# Tuning a minibinder against a methyltransferase family protein

A lone tryptophan stands out at this site on a methyltransferase family protein, set in a strand among charged and aliphatic neighbours. The binding effects described here, like the structures, come from computation rather than measurement.

Target sequence: MTPPGGAARVAAVPPATAPRASVSVPVRGPLPSTEDLAATQTSYDTVAGSYAALLEDELDARPVDRGLLAAFAETATTAGLGPVGDLGCGPGRVTGHLASLGVDAFGVDLSPGMVAEARRRHPDLRFEVGSILDLDLPDGYLGGALLWYSTVHTPPAQLPEVFAEVHRVLAPGAPLITAFKVGDRQVHLQHAYGHNLSLQVYWTPMELVTDLLDQAGLVIDARMVCEPAPHEKQPQGYVMAHRPA

Starting binder, 74 residues: SEELFLDITLINEDGDTRTITLDLTGLTDKEFAERYAELDAIVDYIRENAIDADEADEKIEFMYDVLIDAYLNR

Backbone model:
Amino acid sequence: MTPPGGAARVAAVPPATAPRASVSVPVRGPLPSTEDLAATQTSYDTVAGSYAALLEDELDARPVDRGLLAAFAETATTAGLGPVGDLGCGPGRVTGHLASLGVDAFGVDLSPGMVAEARRRHPDLRFEVGSILDLDLPDGYLGGALLWYSTVHTPPAQLPEVFAEVHRVLAPGAPLITAFKVGDRQVHLQHAYGHNLSLQVYWTPMELVTDLLDQAGLVIDARMVCEPAPHEKQPQGYVMAHRPA
Amino acid sequence: SEELFLDITLINEDGDTRTITLDLTGLTDKEFAERYAELDAIVDYIRENAIDADEADEKIEFMYDVLIDAYLNR
């Protein structure tokens, strides 16, 4: 199943404001007929019956994610080094989850539309517009940081800049957790008939992520690769790290 | 709301193309379920026939993200 980073990516991506989104898929053989693409009555009935579940919650269905977030929350709360930043928060779902665990959490997202949605969904939490490449936060301000699928559109060449910025804003001793798509490739999404929406999705090797975190001065505490579920095509990667004291 | 569309273009090895257009403008709950089921059928075809399955999976994710975002921001 698609990882939660998809919701944050969709919320930050211009499709909500663009008149047309488009994507091209190379296929084998003859192009399909109308019958090959027809939805069935069973398909319509299934989606109608599952509609509410479709709009509810990724974290309810993902026990590994909840477990890792709970471990991160306990680590940050025990350290007590300041507020926790959900960096690339999208509509604030993980921000809200951390807050429900007792964390003093706030979110930052590049998209003003996502920040507006996050504020609407979580009126008691703080959200700001900002870039993870250049955060408007003082040195050592954060008692913890999340990059929860928020680098999937970041070229690997820019990851050192992201991790350097995270190191700068983390208090000494404060933890980081990051989640990302594992692989060694990129996929380009583009419009064919409207505005040129140039969106790249990166599947990043685990060793590259851990090497770049180390090079930024962040100490690796744990790493996990979750094998894809039967209907998923790539592993999900997780790294816990901290800025040393 | 503004008019919103998702175009999905299938391109075969001979360079022939077919574009399927989903109208995402002002989706009611029922229309959302209909577009989702239509997208499911297109995605089933893509998963069986795509030349690069990993690339196709990322594009499939994008298609669903666009549909869901259109509905949530309607």
């Amino acid at each position: 199943m698609t990882p939660p980073g998809g919701a944050a990516r969709v919320a930050a991506v211009p499709p909500a404001t663009a008149p047309r989104a488009s994507v091209s898929v190379p296929v084998r053989g003859p192009l399909p007929s109308t019958e090959d693409l027809a939805a069935t009555q069973t398909s319509y009935d299934t989606v109608a019956g599952s509609y509410a579940a479709l709009l509810e919650d990724e974290l309810d269905a993902r026990p590994v994610d909840r477990g890792l977030l709970a471990a991160f929350a306990e680590t940050a709360t025990t350290a007590g080094l300041g507020p926790v930043g959900d960096l690339g928060c999208g509509p604030g779902r993980v921000t809200g989850h951390l807050a429900s665990l007792g964390v003093d959490a706030f979110g930052v997202d590049l998209s003003p539309g996502m920040v507006a949605e996050a504020r609407r969904r979580h009126p008691d939490l703080r959200f700001e517009v900002g870039s993870i490449l250049d955060l408007d936060l003082p040195d050592g301000y954060l008692g913890g940081a999340l990059l929860w699928y928020s680098t999937v559109h970041t070229p690997p060449a820019q990851l050192p800049e992201v991790f350097a910025e995270v190191h700068r804003v983390l208090a000494p001793g404060a933890p980081l957790i990051t989640a990302f798509k594992v692989g060694d490739r990129q996929v380009h999404l583009q419009h064919a008939y409207g505005h040129n929406l140039s969106l790249q999705v990166y599947w990043t090797p685990m060793e590259l992520v851990t090497d770049l975190l180390d090079q930024a001065g962040l100490v690796i505490d744990a790493r996990m690769v979750c094998e894809p579920a039967p209907h998923e095509k790539q592993p999900q990667g997780y790294v816990m790290a901290h800025r040393p004291a | 709301s503004e008019e919103l569309f998702l175009d999905i273009t299938l391109i075969n090895e001979d360079g022939d193309t077919r574009t399927i257009t989903l109208d995402l403008t002002g989706l009611t709950d029922k229309e959302f379920a209909e577009r989702y089921a239509e997208l499911d059928a297109i995605v089933d075809y893509i998963r069986e026939n795509a030349i690069d399955a990993d690339e196709a999976d990322e594009k499939i994710e994008f298609m669903y993200d666009v549909l869901i975002d259109a509905y949530l921001n309607r």

The binder's first strand pairs with the target backbone from Pro19 to Val27. Its first helix lies against target Tyr44, Val47 and Tyr51, and its second covers target Ala21 and Val23. Each step makes one swap in the reference, meaning the best design so far.

## Step 1: K59I

K59I, in the second helix, leaves predicted binding essentially unchanged. Lys59 lies along target Val23, Ser24 and Val25 and hydrogen-bonds to the Ser24 backbone. Isoleucine keeps the valine contacts in a shifted pose, so that bond appears dispensable here. The reference keeps lysine.

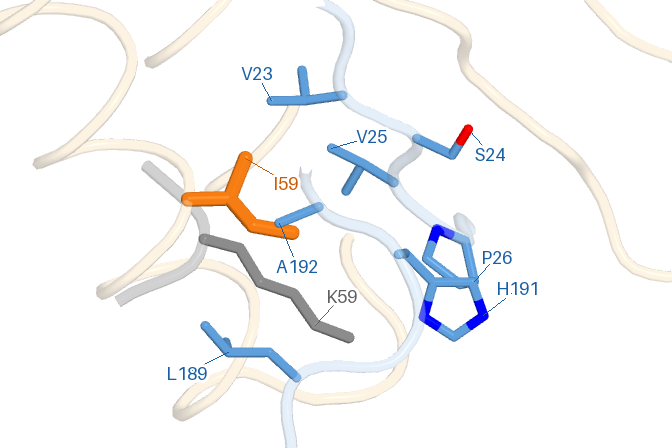
K59I beside target Val23, Ser24 and Val25, with the old side chain gray, the new one orange and target residues blue. These views use one predicted model apiece and draw its polar contacts as dashes; a bond that most other predictions lack is treated as absent in the text.

## Step 2: L4V

The loop swap L4V is predicted to be harmless, with no gain. Leu4 only grazes target Ala16, Ala18 and Pro19, and valine grazes Pro19 alone. The pose shifts, but there is probably little packing to lose. Leucine stays.

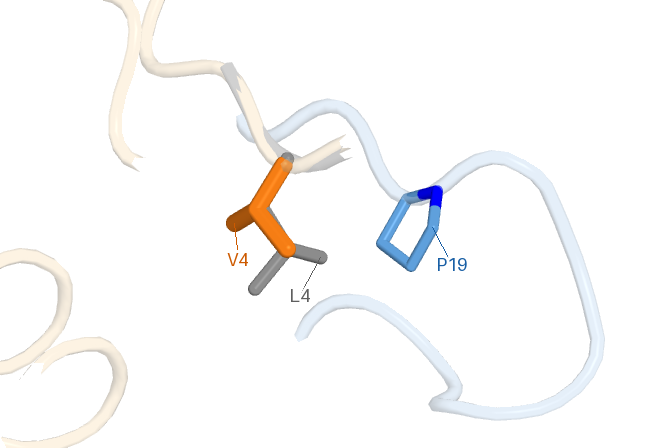
L4V near target Pro19, with the old binder overlaid on the new pose.

## Step 3: D54I

Predicted binding is about the same with D54I, in the second helix. Asp54 has no steady partner, whereas isoleucine reaches target Arg185 and Gln234. Losses elsewhere, including binder Ile8 against target Val23, may offset this. The swap is not kept.

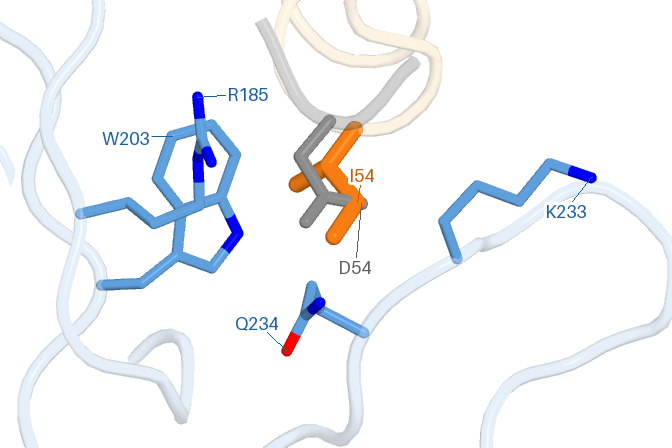
D54I with target Arg185, Trp203, Lys233 and Gln234.

## Step 4: A41P

A41P, in the first helix, is expected to leave affinity much as it is. Proline settles against target Leu37 and Ala38, which alanine only brushes, and the pose moves. The added packing may be balanced by proline's cost to a helix. Alanine remains.

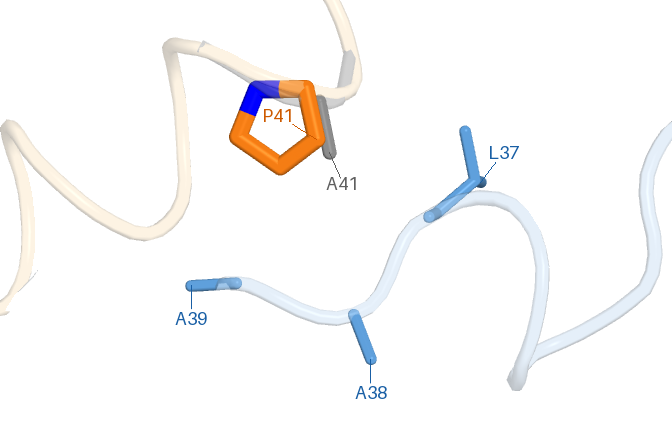
A41P next to target Leu37, Ala38 and Ala39.

## Step 5: E34F

With E34F, also in the first helix, the modelled interface holds level. Phenylalanine keeps glutamate's contact with target Tyr44 and adds Leu197, while binder Ala33 loses target Val47 in a shifted pose. The extra hydrophobic surface brings no clear return and is not adopted.

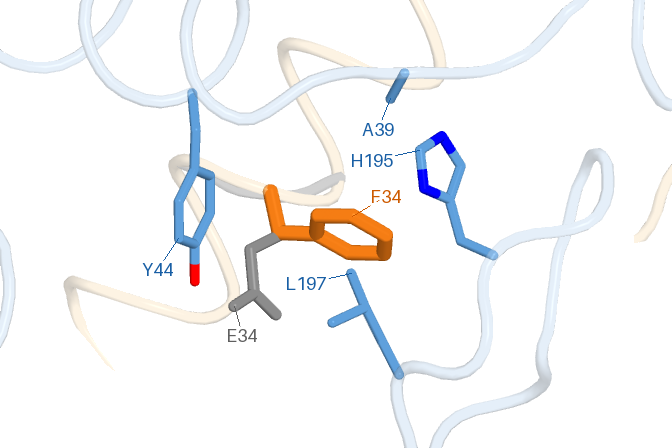
E34F near target Tyr44 and Leu197, with the old binder overlaid on the new pose.

## Step 6: E58Y

E58Y, in the second helix, is expected to enhance affinity greatly. Glu58 only skims target Arg9. In a shifted pose, tyrosine nestles among target Arg185, Val187, Trp203, Lys233 and Gln234 and hydrogen-bonds to Gln234. Binder Asp54 also gains salt bridges to Arg185 and Lys233.

Tyrosine plausibly suits this patch because its ring can cover the tryptophan, the valine and the aliphatic stems of the charged residues, while its hydroxyl tolerates polar surroundings. This design becomes the reference.

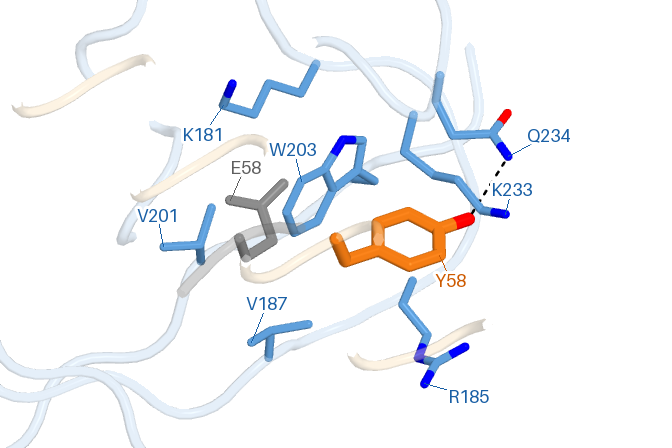
E58Y among target Arg185, Val187, Trp203, Lys233 and Gln234.

## Step 7: F32L

Predicted binding is unchanged by F32L, in the first helix. Phe32 now rests on target Leu55 and Leu59, whereas the smaller leucine scarcely reaches Leu59. Binder Tyr36 picks up Leu55, which may compensate. Phenylalanine is retained.

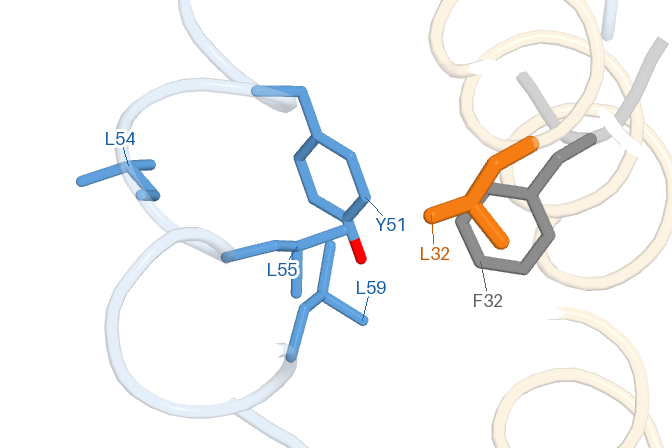
F32L with target Tyr51, Leu54, Leu55 and Leu59.

## Step 8: A37P

A37P is predicted to be very harmful and is dropped. Ala37, in the first helix, sits against target Tyr44, but the variant cannot be placed reliably. Proline lacks the amide hydrogen a helix needs, so it may distort this segment, even though position 41 tolerates it.

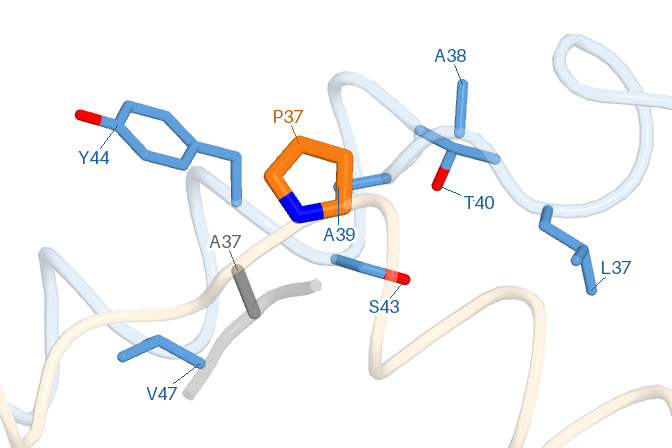
A37P overlaid on the reference pose, near target Ser43, Tyr44 and Val47.

## Step 9: K59E

The modelled interface deteriorates sharply with K59E, so lysine stays. Lys59 contacts target Val23 and Val187 and bonds to the Ser24 backbone, while glutamate touches only Val25. Isoleucine also gives up that bond without penalty in step 1, so the likelier problems are a negative charge among valines or the loss of Val187 in the newer pose.

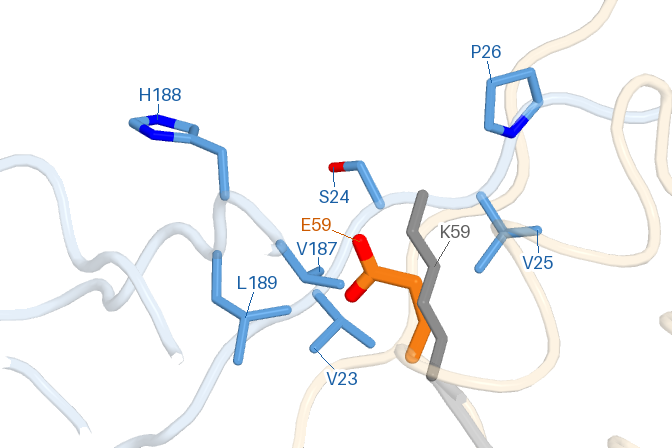
K59E beside target Val23, Ser24, Val25 and Val187.

## Step 10: E34M

E34M is predicted to be neutral and is not carried forward. Methionine leans on target Tyr44, as glutamate does. Taken with the phenylalanine result, this suggests that the contact is not selective about side-chain chemistry.

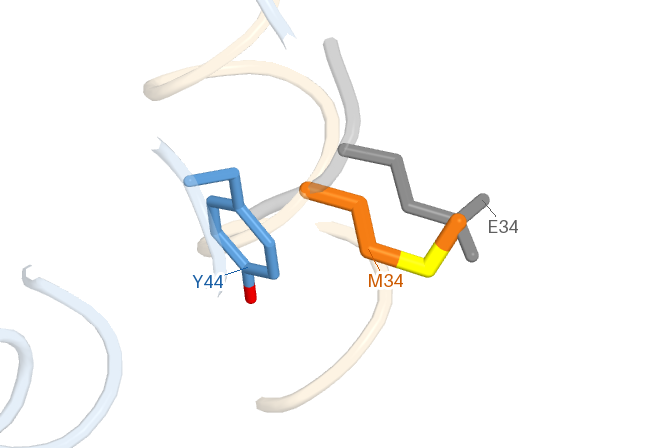
E34M against target Tyr44.

## Step 11: E61L

Predicted binding is greatly reduced by E61L, in the second helix. Glu61 forms a salt bridge with target Lys181, lies against Trp203 and hydrogen-bonds to the Lys233 backbone, despite the like charge of target Glu232 nearby. The leucine variant has no dependable pose, which suggests that hydrophobic bulk cannot replace those polar links. Glutamate remains.

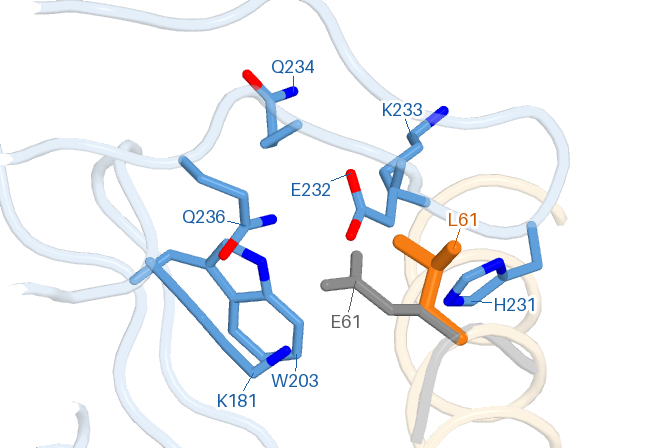
E61L overlaid on the reference pose, near target Lys181, Trp203, Glu232 and Lys233.

## Step 12: I20F

I20F, in the second strand, makes little difference to expected affinity. Ile20 touches target Leu37, and phenylalanine extends this to Pro32 and Thr34. However, binder Arg18 loses its hydrogen bond to Thr34, possibly cancelling the gain. The reference stands.

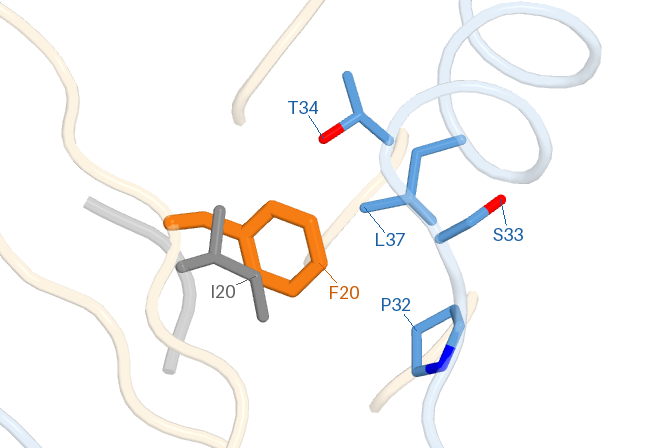
I20F with target Pro32, Thr34 and Leu37.

## Step 13: T9N

In the first strand, T9N leaves predicted binding unchanged. Asparagine preserves the backbone pairing with target Val23 and Val25 and adds hydrogen bonds to Ser22 and Ser24. These may simply replace bonds to water. Threonine is kept.

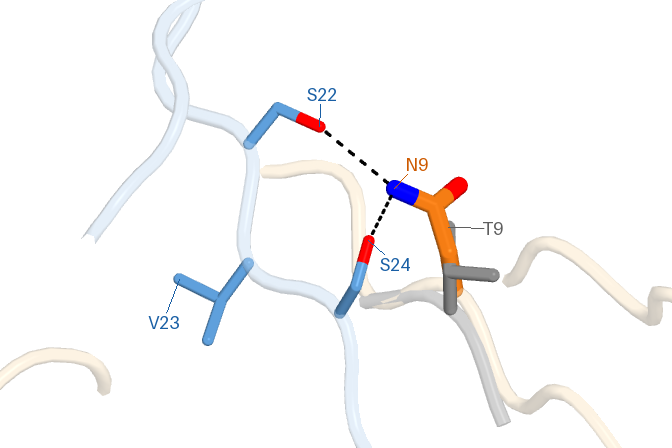
T9N alongside target Ser22, Val23 and Ser24.

## Step 14: E2M

E2M, in the N-terminal loop, is predicted to be helpful and joins the reference. Glu2 hardly reaches target Pro19, whereas methionine lies against target Glu117. A flexible, uncharged side chain can probably approach that acidic residue without the repulsion glutamate would meet.

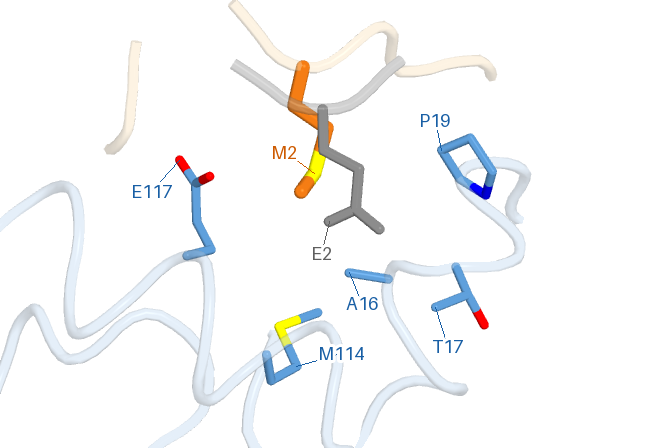
E2M near target Pro19, Met114 and Glu117.

## Step 15: K30E

The modelled interface is no better or worse with K30E, in the first helix. Lys30 has no lasting target contact, and glutamate only brushes target Tyr44. The position seems too peripheral for charge to matter, although binder Glu61 gains a hydrogen bond to target Trp203. The swap is set aside.

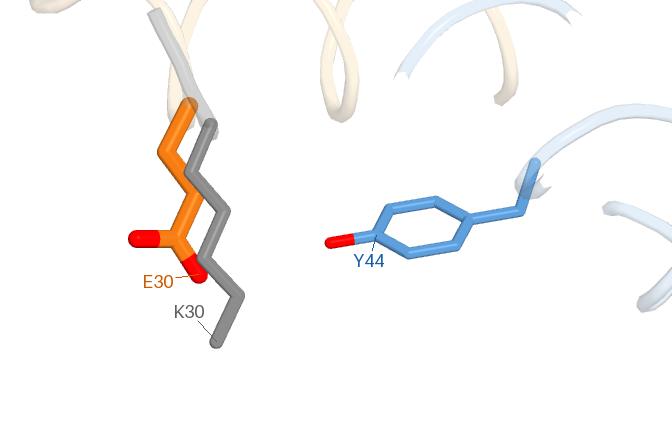
K30E near target Tyr44.

## Step 16: Y71K

Y71K, late in the second helix, is expected to reduce affinity substantially. Tyr71 hydrogen-bonds to target Tyr51, while lysine instead touches target Leu55. Binder Met2 also loses target Glu117. Either loss could contribute, and new contacts elsewhere apparently do not compensate. Tyrosine stays.

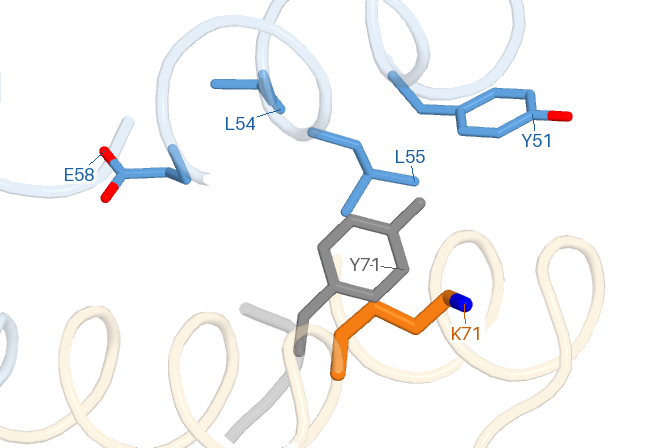
Y71K with target Tyr51, Leu54, Leu55 and Glu58.

## Step 17: Y58E

With Y58E, predicted binding is strongly reduced. The restored glutamate finds no steady partner, leaving the patch around target Trp203 without its ring. As the pose shifts, binder Asp54 loses its salt bridge to target Arg185, and binder Lys59 loses target Val187. This mirrors step 6, and the reference keeps Tyr58.

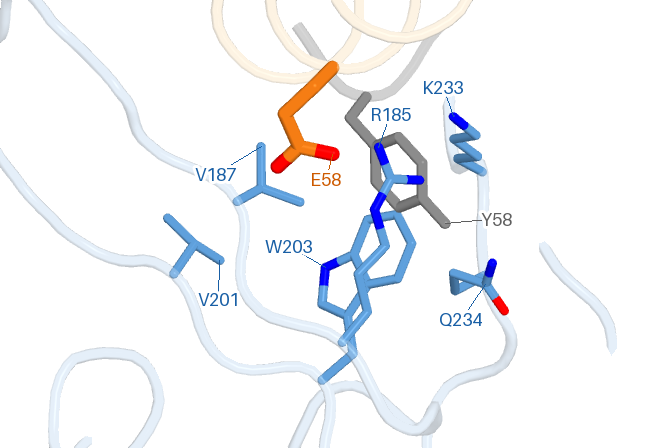
Y58E among target Arg185, Val187, Trp203, Lys233 and Gln234.

## The resulting design: E2M/E58Y

The best design overall is E2M/E58Y, whose predicted binding is greatly improved over the start, with a confidently modelled interface.

Final sequence: SMELFLDITLINEDGDTRTITLDLTGLTDKEFAERYAELDAIVDYIRENAIDADEADYKIEFMYDVLIDAYLNR

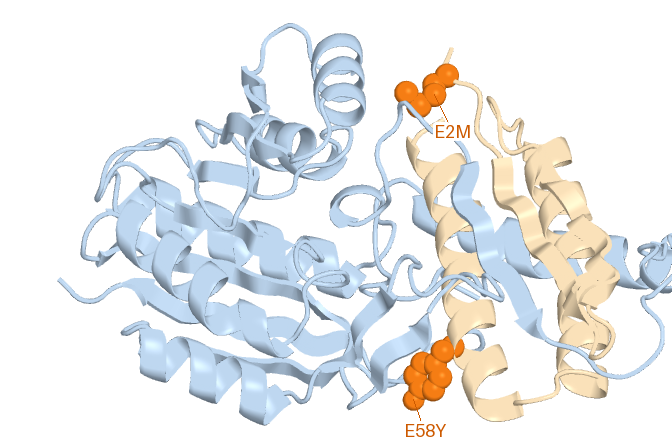
The whole complex, with the target pale blue, the binder pale orange and the E2M/E58Y side chains as orange spheres.

## What this target wants

The predictions favor a binder that pairs a strand with target Pro19 through Val27 and brings a helix against the Trp203 patch. On that helix they favor tyrosine at 58 for aromatic packing and a hydrogen bond, and glutamate at 61 facing target Lys181, with Asp54 and Lys59 in support. Elsewhere they favor a tyrosine at 71 that can bond to target Tyr51, and methionine over glutamate at 2.

They argue against glutamate at binder positions 58 or 59, leucine at 61, lysine at 71 and proline at 37. Extra contacts from positions 9, 20, 34 and 41 bring no clear predicted benefit.